# Tuning an antibody against a CheW-like protein

The target is a CheW-like domain-containing protein from Azospirillum.

Target sequence: MHEYESGERVGRYLVLIDVDGRLHALSSNAIQGVSQDDADPGECILALNGGRFLRLPVPFGQALDWLR

Starting antibody Fv, with heavy (HC) and light (LC) chains each numbered sequentially: VH: EVQLVESGGDLVKPGGSLKLSCAASGFTFSNYRMSWVRQTPDKRLEWVATIIILVNVTYYPDTVKGRFTISRDNAKNTLYLQMSSLKSEDTAMYYCTRGSGPLNSTNGGMDYWGQGTSVTVSS VL: NIMMTQSPSSLAVSAGEKVTMNCKSSQSLLISSININFLAWYQQKPGQSPKLLIYWASNRYSGVPDRFTGSGSGTDFTLTISSVQTEDLAVYYCHQSVSISSFTFGGGTKLEIK

Predicted starting complex, target first:
């Protein structure tokens, strides 16, 4: 069985794992941006369309590298 | 309907061990972050442990780290808390709690709590 | 750790009165990029376990009457009950969850009905 990893690309989708361990497959047009959280620099916020967001258990720079 | 039912609370002596269980029903247990929260006799609430949907990812406050272990058996829909090296300050009602749902991976609170199981640590 | 301080520790009011209780955190609970405060309120009636009332500072959980209103931002938060009813006798706790690795509760505010 294939286990997906954060930062892995499957077609047009980027696979991300949130702070709960839940997998997400997101297209680039679903992502509004990434924000650093000063309260916990080991986490960051990925803003999505429709006012939704994900908390990621990675620093801002790592998430930004995956979005390149 | 969501239900969380704790069991295993008991009277134990300092230095003793105890394992708590929480039986979950009415939801897809494996999709939710689960936590233990305790209420001390003075009615203060204290977070004790969290396990996310990955069974090997756990978090603890310094007060119990190294003494308590949270675990889950997703096949049995059961959450556990193994407690060791118990101290009198561990005396509390222990609640099993469910994190708010899988949408928005951010913490929207603990939306379901069990009835609690009582732990008393006394000579 | 983020310290949470609730005030008053207790109060008593008559049914139908407006009640305000406060929660203060030692650090900001606001993540400004998404404009969300990671602050929740819980109600614990006598002999019962806590129940979620308010999440993200101002969102009522499903089934919570609209007389309960959460407000505030950053470090200062308020729970307001616009017309207290006899079944609102409870202890109310605030709770911060800015990080998955640390959660802190306030000491509670006990509401009594005269």
């Amino acid at each position: 069985m294939h286990e997906y990893e954060s930062g892995e690309r499957v077609g047009r989708y980027l696979v991300l794992i949130d702070v709960d361990g839940r997998l997400h497959a997101l297209s680039s047009n679903a992502i509004q941006g990434v924000s650093q959280d000063d309260a916990d620099p080991g986490e960051c916020i990925l803003a999505l369309n429709g006012g939704r967001f994900l908390r990621l258990p990675v620093p801002f720079g790592q998430a930004l590298d995956w979005l390149r | 309907e969501v239900q969380l039912v704790e069991s295993g609370g008991d009277l134990v002596k300092p230095g003793g061990s105890l394992k708590l269980s929480c039986a979950a029903s009415g939801f897809t247990f494996s999709n939710y972050r689960m936590s233990w929260v305790r209420q001390t006799p003075d009615k203060r609430l204290e977070w004790v442990a969290t396990i996310i949907i990955l069974v090997n990812v756990t978090y603890y406050p310094d007060t119990v780290k190294g003494r308590f272990t949270i675990s889950r058996d997703n096949a049995k829909n059961t959450l556990y808390l193994q407690m060791s090296s118990l101290k009198s300050e561990d005396t509390a009602m222990y609640y099993c709690t469910r994190g708010s749902g899988p949408l928005n991976s951010t913490n929207g609170g603990m939306d379901y709590w069990g009835q609690g199981t009582s732990v008393t640590v006394s000579s | 750790n983020i310290m949470m301080t609730q005030s008053p520790s207790s109060l008593a009011v008559s049914a139908g009165e407006k009640v305000t209780m406060n929660c203060k955190s030692s650090q900001s609970l606001l993540i400004s990029s998404i404009n969300i405060n990671f602050l929740a309120w819980y109600q614990q009636k006598p002999g019962q376990s806590p129940k979620l009332l308010i999440y993200w500072a101002s969102n009522r959980y499903s089934g919570v009457p609209d007389r309960f209103t959460g407000s505030g931002s950053g470090t200062d938060f308020t729970l307001t009950i616009s017309s207290v009813q006899t079944e609102d006798l409870a202890v109310y706790y605030c709770h911060q969850s800015v990080s998955i690795s640390s959660f802190t509760f306030g000491g509670g505010t006990k509401l009594e009905i005269k």

None of these antibodies has been made or tested, so every structure and binding effect is a prediction.

## 1. HC S100K

The starting design is our first reference. HC Ser100, in CDR-H3, has no lasting contact with the target and becomes lysine. It would seem that S100K leaves predicted affinity where it was. The lysine finds no partner either, and although LC Phe38 slips off target Arg55, that appears to matter little. The serine stays.

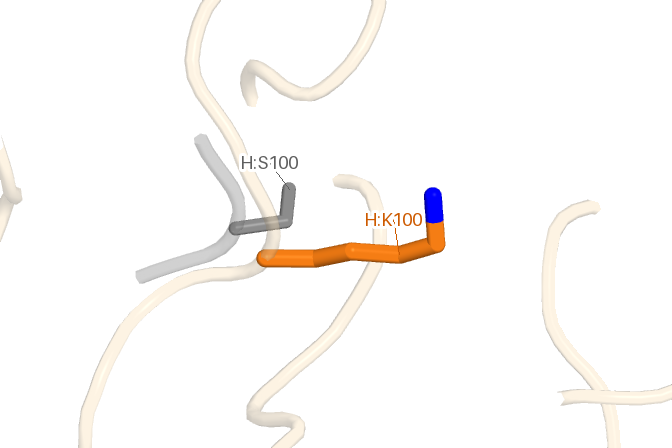
HC S100K, with no target residue near enough to draw; close-ups show old side chains in gray, new ones in orange and target residues in blue. The close-ups each come from a single predicted structure, whose polar contacts are dashed; the discussion ignores those that don't recur across predictions.

## 2. HC N104D

Further along CDR-H3, HC Asn104 grazes target Arg52 and Phe53. With N104D, the antibody is predicted to grip the target better, and this variant becomes the reference. The aspartate makes no persistent contact, so the contacts don't explain the gain. A negative charge near target Arg52 may help at a distance.

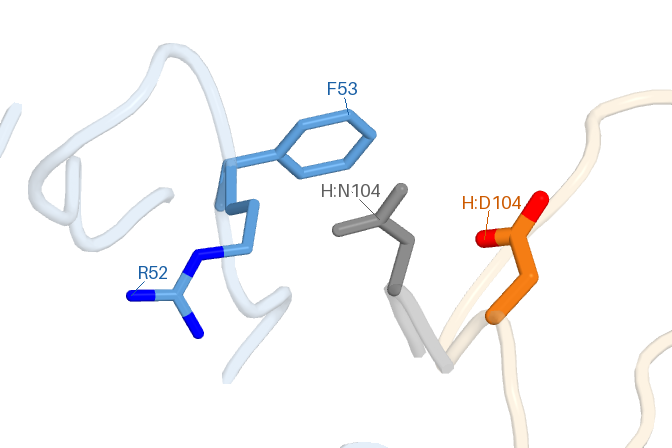
HC N104D with target Arg52 and Phe53.

## 3. HC L54R/G101E and LC I31L

HC Leu54 rests on target Gly21, the HC Gly101 backbone hydrogen-bonds to target Arg22, and LC Ile31 lies against target Asp37 and Ile45. The variant changing all three is expected to bind less avidly than the reference and is dropped.

HC Arg54 and LC Leu31 keep the old partners, but HC Glu101 loses the hydrogen bond. The loop may need glycine's backbone freedom, though any of the changes could contribute.

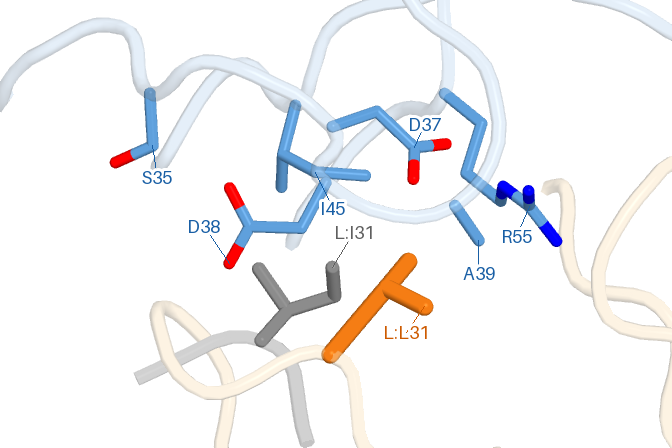
LC I31L with target residues including Asp37 and Ile45.

## 4. HC L54R/S100K

HC Leu54, in CDR-H2, sits on target Gly21, and in the current reference HC Ser100 hydrogen-bonds to target Asp20. The L54R/S100K variant's affinity is estimated to be lower than that of the reference, which stands.

HC Arg54 reaches target Ile17 and Gly21, and CDR-H3 gains hydrogen bonds elsewhere. However, HC Lys100 gives up the serine's bond and LC Trp56 leaves target Phe53, losses that may outweigh the gains.

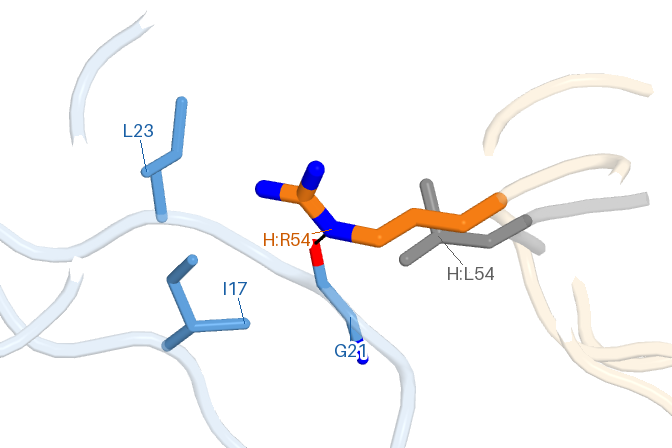
HC L54R with target Ile17, Gly21 and Leu23.

## 5. HC I52L/S105K and LC S101G

HC Ile52 presses against target Asp20, HC Ser105 has no regular partner, and LC Ser101 hydrogen-bonds to target Asp40. Together, these changes seem to leave predicted affinity far lower, and none is kept. The antibody cannot be placed reliably on the target, so there are no new contacts to tell us which change is responsible.

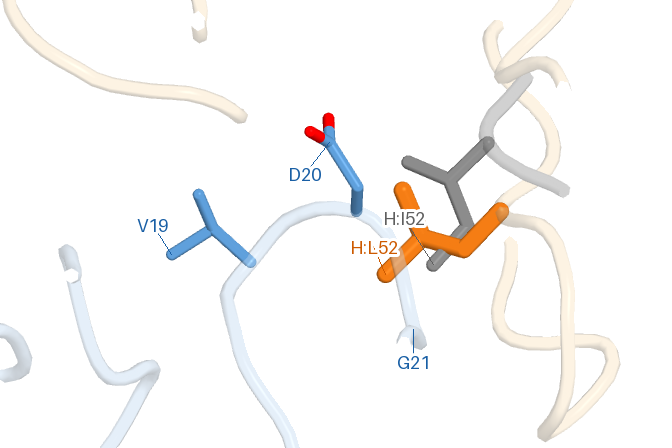
HC I52L with target Val19, Asp20 and Gly21.

## 6. HC I52L and LC S97A

HC Ile52 touches target Asp20, while LC Ser97, in CDR-L3, hydrogen-bonds through its backbone to target Arg55. With both changed, the modelled antibody grips the target worse, so the reference holds.

LC Ala97 keeps the backbone bond, which needs no hydroxyl. HC Leu52 spreads over target Val19, Asp20 and Gly21, and its neighbors add contacts too. The broader contact may be a poorer fit, but the cause isn't isolated.

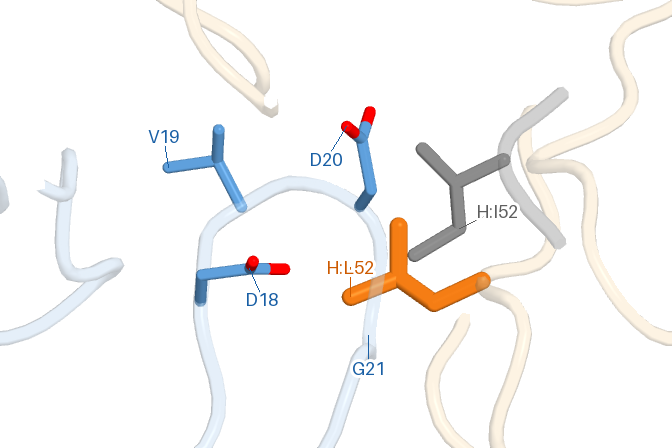
HC I52L with target Asp18 through Gly21.

## 7. LC I34N

In CDR-L1, LC Ile34 nestles against target Ile45 and Phe53. The I34N variant is predicted to bind far less avidly than the reference and is discarded. No trustworthy bound arrangement emerges. Asparagine is similar in size but polar, so the likely problem is an amide facing a hydrophobic patch that cannot satisfy its hydrogen bonds.

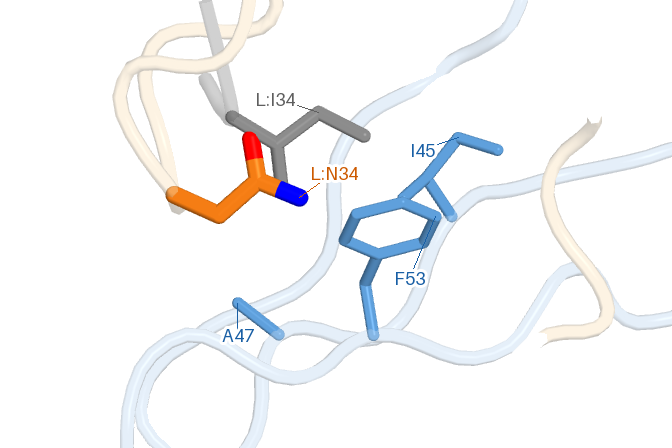
LC I34N with target Ile45, Ala47 and Phe53.

## 8. HC L54S and LC V98Y/I100R

HC Leu54 contacts target Gly21. LC Val98 touches target Ala39 and LC Ile100 touches target Val19, while their backbones hydrogen-bond to target Arg55 and Glu43, respectively. This variant's affinity is estimated to be higher than the reference's, and all three changes carry forward.

LC Arg100 still lies on target Val19 and now forms a salt bridge with Glu43. LC Tyr98 keeps valine's contacts and adds target Asp38, while HC Ser54 only skims target Asp20. Arginine's hydrocarbon stem and charged tip plausibly suit this mixed surface, although the credit belongs to the set.

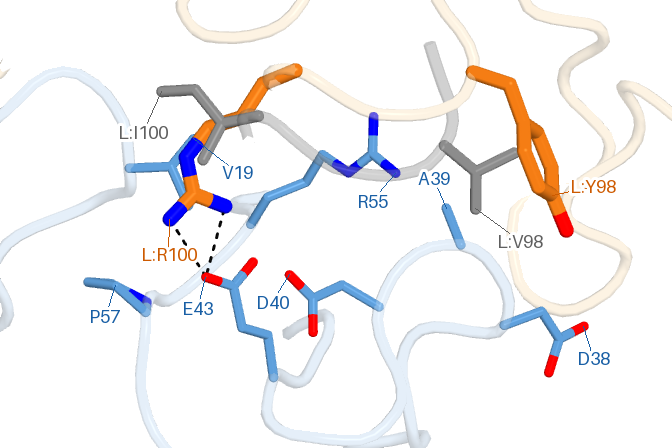
LC V98Y/I100R with target residues including Val19, Asp38, Ala39 and Glu43.

## 9. HC I52L

HC Ile52, still against target Asp20, now changes alone. It would seem that I52L leaves computed affinity far lower, so isoleucine stays.

Leucine also touches target Asp20, but the backbone hydrogen bond to that residue moves from HC Ile53 to HC Ser54, and LC Tyr98 loses target Asp38. Isoleucine's branch next to the backbone may hold CDR-H2 in register, which would fit the losses in variants 5 and 6 too.

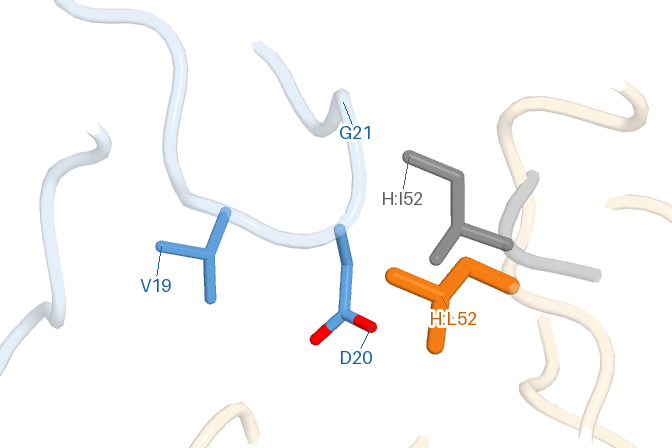
HC I52L beside target Val19, Asp20 and Gly21.

## 10. HC N31F

HC Asn31, in CDR-H1, hydrogen-bonds to target Arg22 through its backbone. With N31F, the antibody is predicted to grip the target about the same, and the change isn't adopted. Phenylalanine keeps the bond and its ring adds no contact, suggesting that the main chain does the work here.

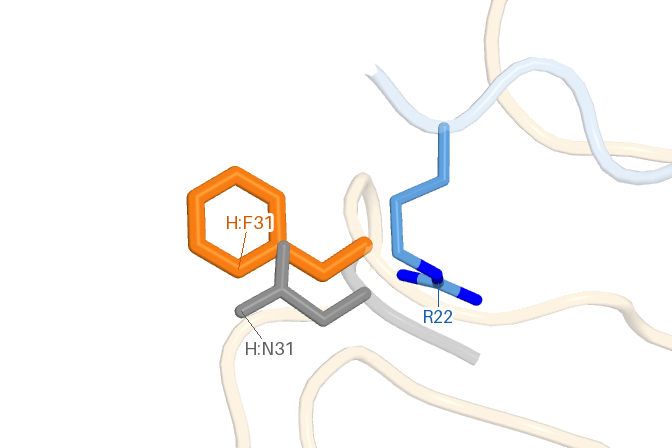
HC N31F with target Arg22.

## 11. HC L103S and LC S101R

Neither HC Leu103 nor LC Ser101 holds a steady contact in the current reference. The variant replacing both is expected to bind more avidly, and it becomes the new reference.

HC Ser103 remains unengaged, whereas LC Arg101 forms salt bridges with target Asp40 and Glu43. More positive charge in CDR-L3, facing this acidic loop, is the likeliest explanation, though neither change is tried alone.

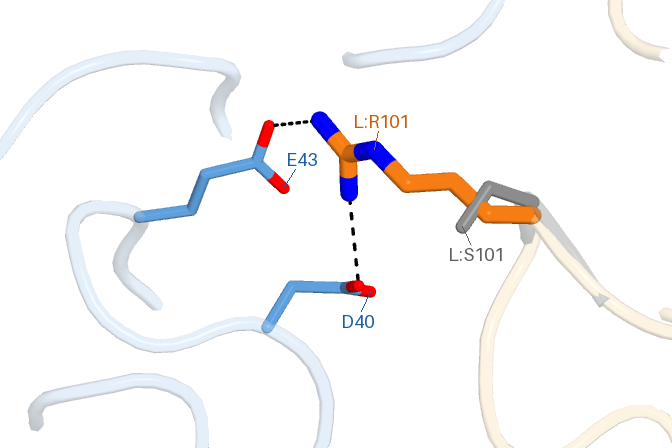
LC S101R with target Asp40 and Glu43.

## 12. HC V57K and LC F38Y

HC Val57 has no settled contact, and LC Phe38 leans on target Phe53. This variant's affinity is estimated to be lower than that of the reference, so both changes are set aside.

HC Lys57 finds no partner, and LC Tyr38 only brushes target Phe53 and Arg55. HC Asp104 gains a salt bridge to target Arg52, but HC Ser100 loses its bond to target Asp20. Tyrosine's hydroxyl may unsettle the aromatic packing, although the lysine could share the blame.

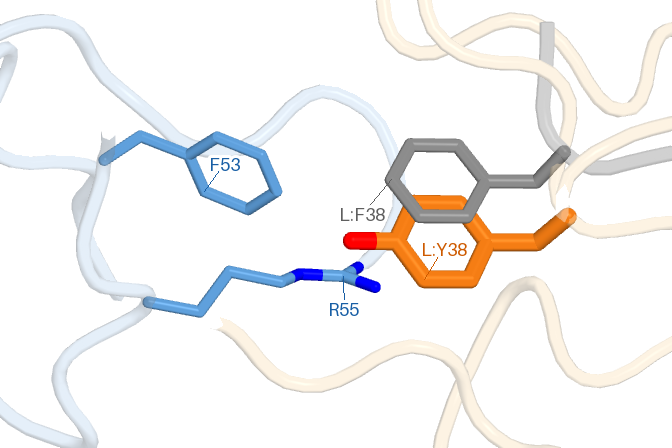
LC F38Y with target Phe53 and Arg55.

## 13. HC S30K and LC I31L/F38Y

HC Ser30 makes no lasting contact, while LC Ile31 and Phe38 cover target Ile45 and Phe53, respectively. These changes appear to leave predicted affinity far lower, and the reference is unchanged.

HC Lys30 stays free and LC Leu31 still meets target Ile45. As in variant 12, LC Tyr38 loosens from target Phe53 and HC Ser100 loses its hydrogen bond. Reshaping two CDR-L1 residues on one hydrophobic patch may compound the cost.

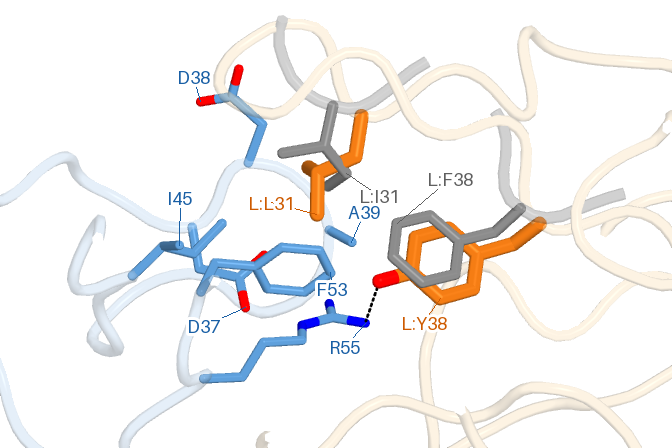
LC I31L/F38Y with target residues including Ile45, Phe53 and Arg55.

## 14. HC S54R/G101E and LC R100I

HC Ser54 skims target Asp20, and the HC Gly101 backbone bonds to target Arg22. LC Arg100 lies on target Val19, hydrogen-bonds to its backbone and pairs with target Glu43. With all three replaced, the antibody is predicted to grip worse, and nothing is kept.

HC Arg54 touches target Gly21, but HC Glu101 loses its bond and LC Ile100 retains only the nonpolar contact. Bonds from HC Ser100 and LC Ser99 also vanish, so lost polar interactions probably explain the decline.

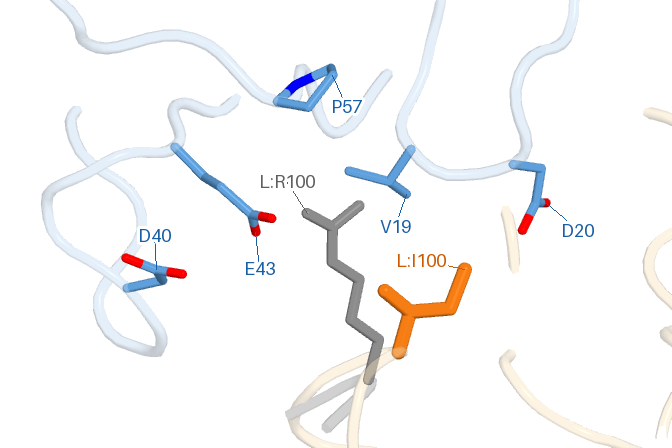
LC R100I with target residues including Val19, Asp40 and Glu43.

## 15. HC S30K

HC Ser30, in CDR-H1 and without a target partner, changes on its own. The S30K variant is expected to bind about as well as the reference, which stays. Lysine makes no stable contact either. This suggests that the LC changes drove the large drop in variant 13.

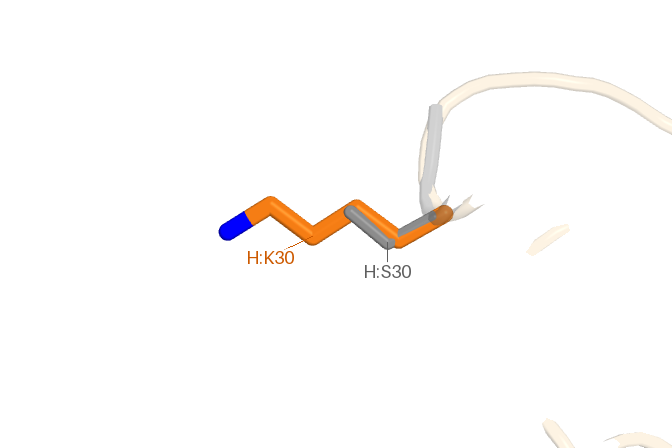
HC S30K, with no target residue close enough to show.

## 16. HC S30K/V57K and LC R100I

HC Ser30 and Val57 lack steady contacts, while LC Arg100 engages target Val19 and Glu43. This variant's affinity is estimated to be lower than the reference's, so it is dropped.

Neither lysine engages the target. LC Ile100 still touches target Val19 but loses arginine's hydrogen bond and salt bridge, and HC Ser100 again releases target Asp20. The parallel with variant 14 points to LC R100I, without clearing HC V57K.

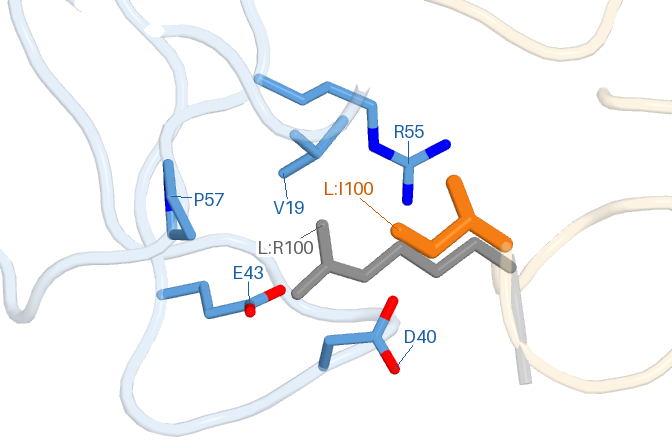
LC R100I with target residues including Val19, Glu43 and Pro57.

## 17. LC I34W

LC Ile34, seated on target Ile45 and Phe53, becomes tryptophan. It would seem that I34W leaves predicted affinity far lower, and isoleucine is retained.

The ring keeps both partners, extends over target Gly33, Val34, Ser35 and Ala47, and hydrogen-bonds to Ser35, which loses its bond to LC Ser33. These contacts hardly explain so large a loss, but the bulk may strain the fit. Together with I34N, this suggests a site for a compact hydrophobic side chain.

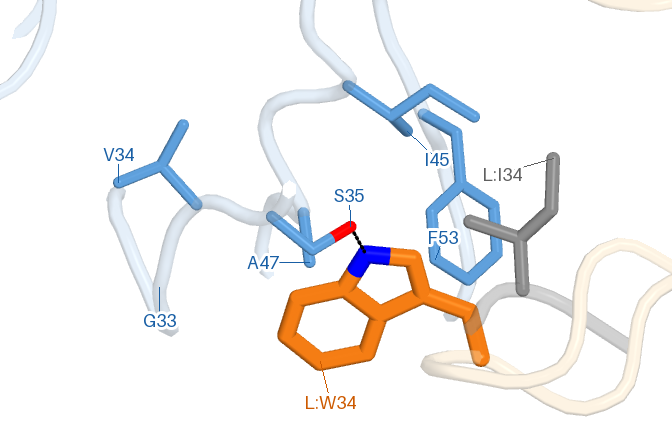
LC I34W with target residues including Ser35, Ile45 and Phe53.

## The final design

The best design is variant 11, carrying HC L54S/L103S/N104D and LC V98Y/I100R/S101R. It is predicted to bind far better than the start, with moderate confidence in the modelled interface.

Final sequence: VH: EVQLVESGGDLVKPGGSLKLSCAASGFTFSNYRMSWVRQTPDKRLEWVATIIISVNVTYYPDTVKGRFTISRDNAKNTLYLQMSSLKSEDTAMYYCTRGSGPSDSTNGGMDYWGQGTSVTVSS VL: NIMMTQSPSSLAVSAGEKVTMNCKSSQSLLISSININFLAWYQQKPGQSPKLLIYWASNRYSGVPDRFTGSGSGTDFTLTISSVQTEDLAVYYCHQSYSRRSFTFGGGTKLEIK

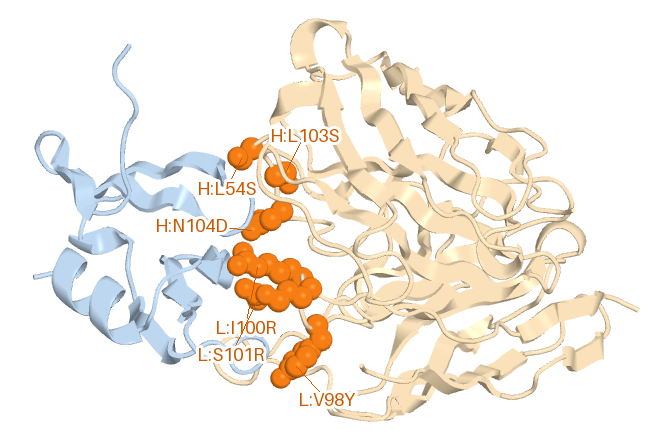
The final complex, with the target in pale blue, the antibody in pale orange and side chains that differ from the start as orange spheres.

## What this target wants

The predictions favor positive charge facing target Asp40 and Glu43, supplied by LC Arg100 and Arg101, alongside LC Tyr98 on target Ala39. All three arrive with other changes, so their individual worth is inferred. HC Asp104 helps on its own, without a clear contact to explain it.

Over target Ile45 and Phe53, they favor the closely fitted hydrophobic side chains of LC Ile31, Ile34, Ile36, Phe38 and Trp56. Around target Asp20 through Arg22, they favor HC Ile52, supported by a salt bridge from HC Arg33 and hydrogen bonds from HC Ser100 and the backbones of HC Asn31, Ile53 and Gly101.

The clearest things to avoid are leucine at HC 52 and a polar or bulky residue at LC 34. Arginine at HC 54, HC V57K, HC G101E and LC I31L, F38Y and R100I appear only in combinations predicted to bind worse, so they are suspect but not individually to blame. Extra contacts alone are a poor guide, since the predictions appear to reward matching shape and charge.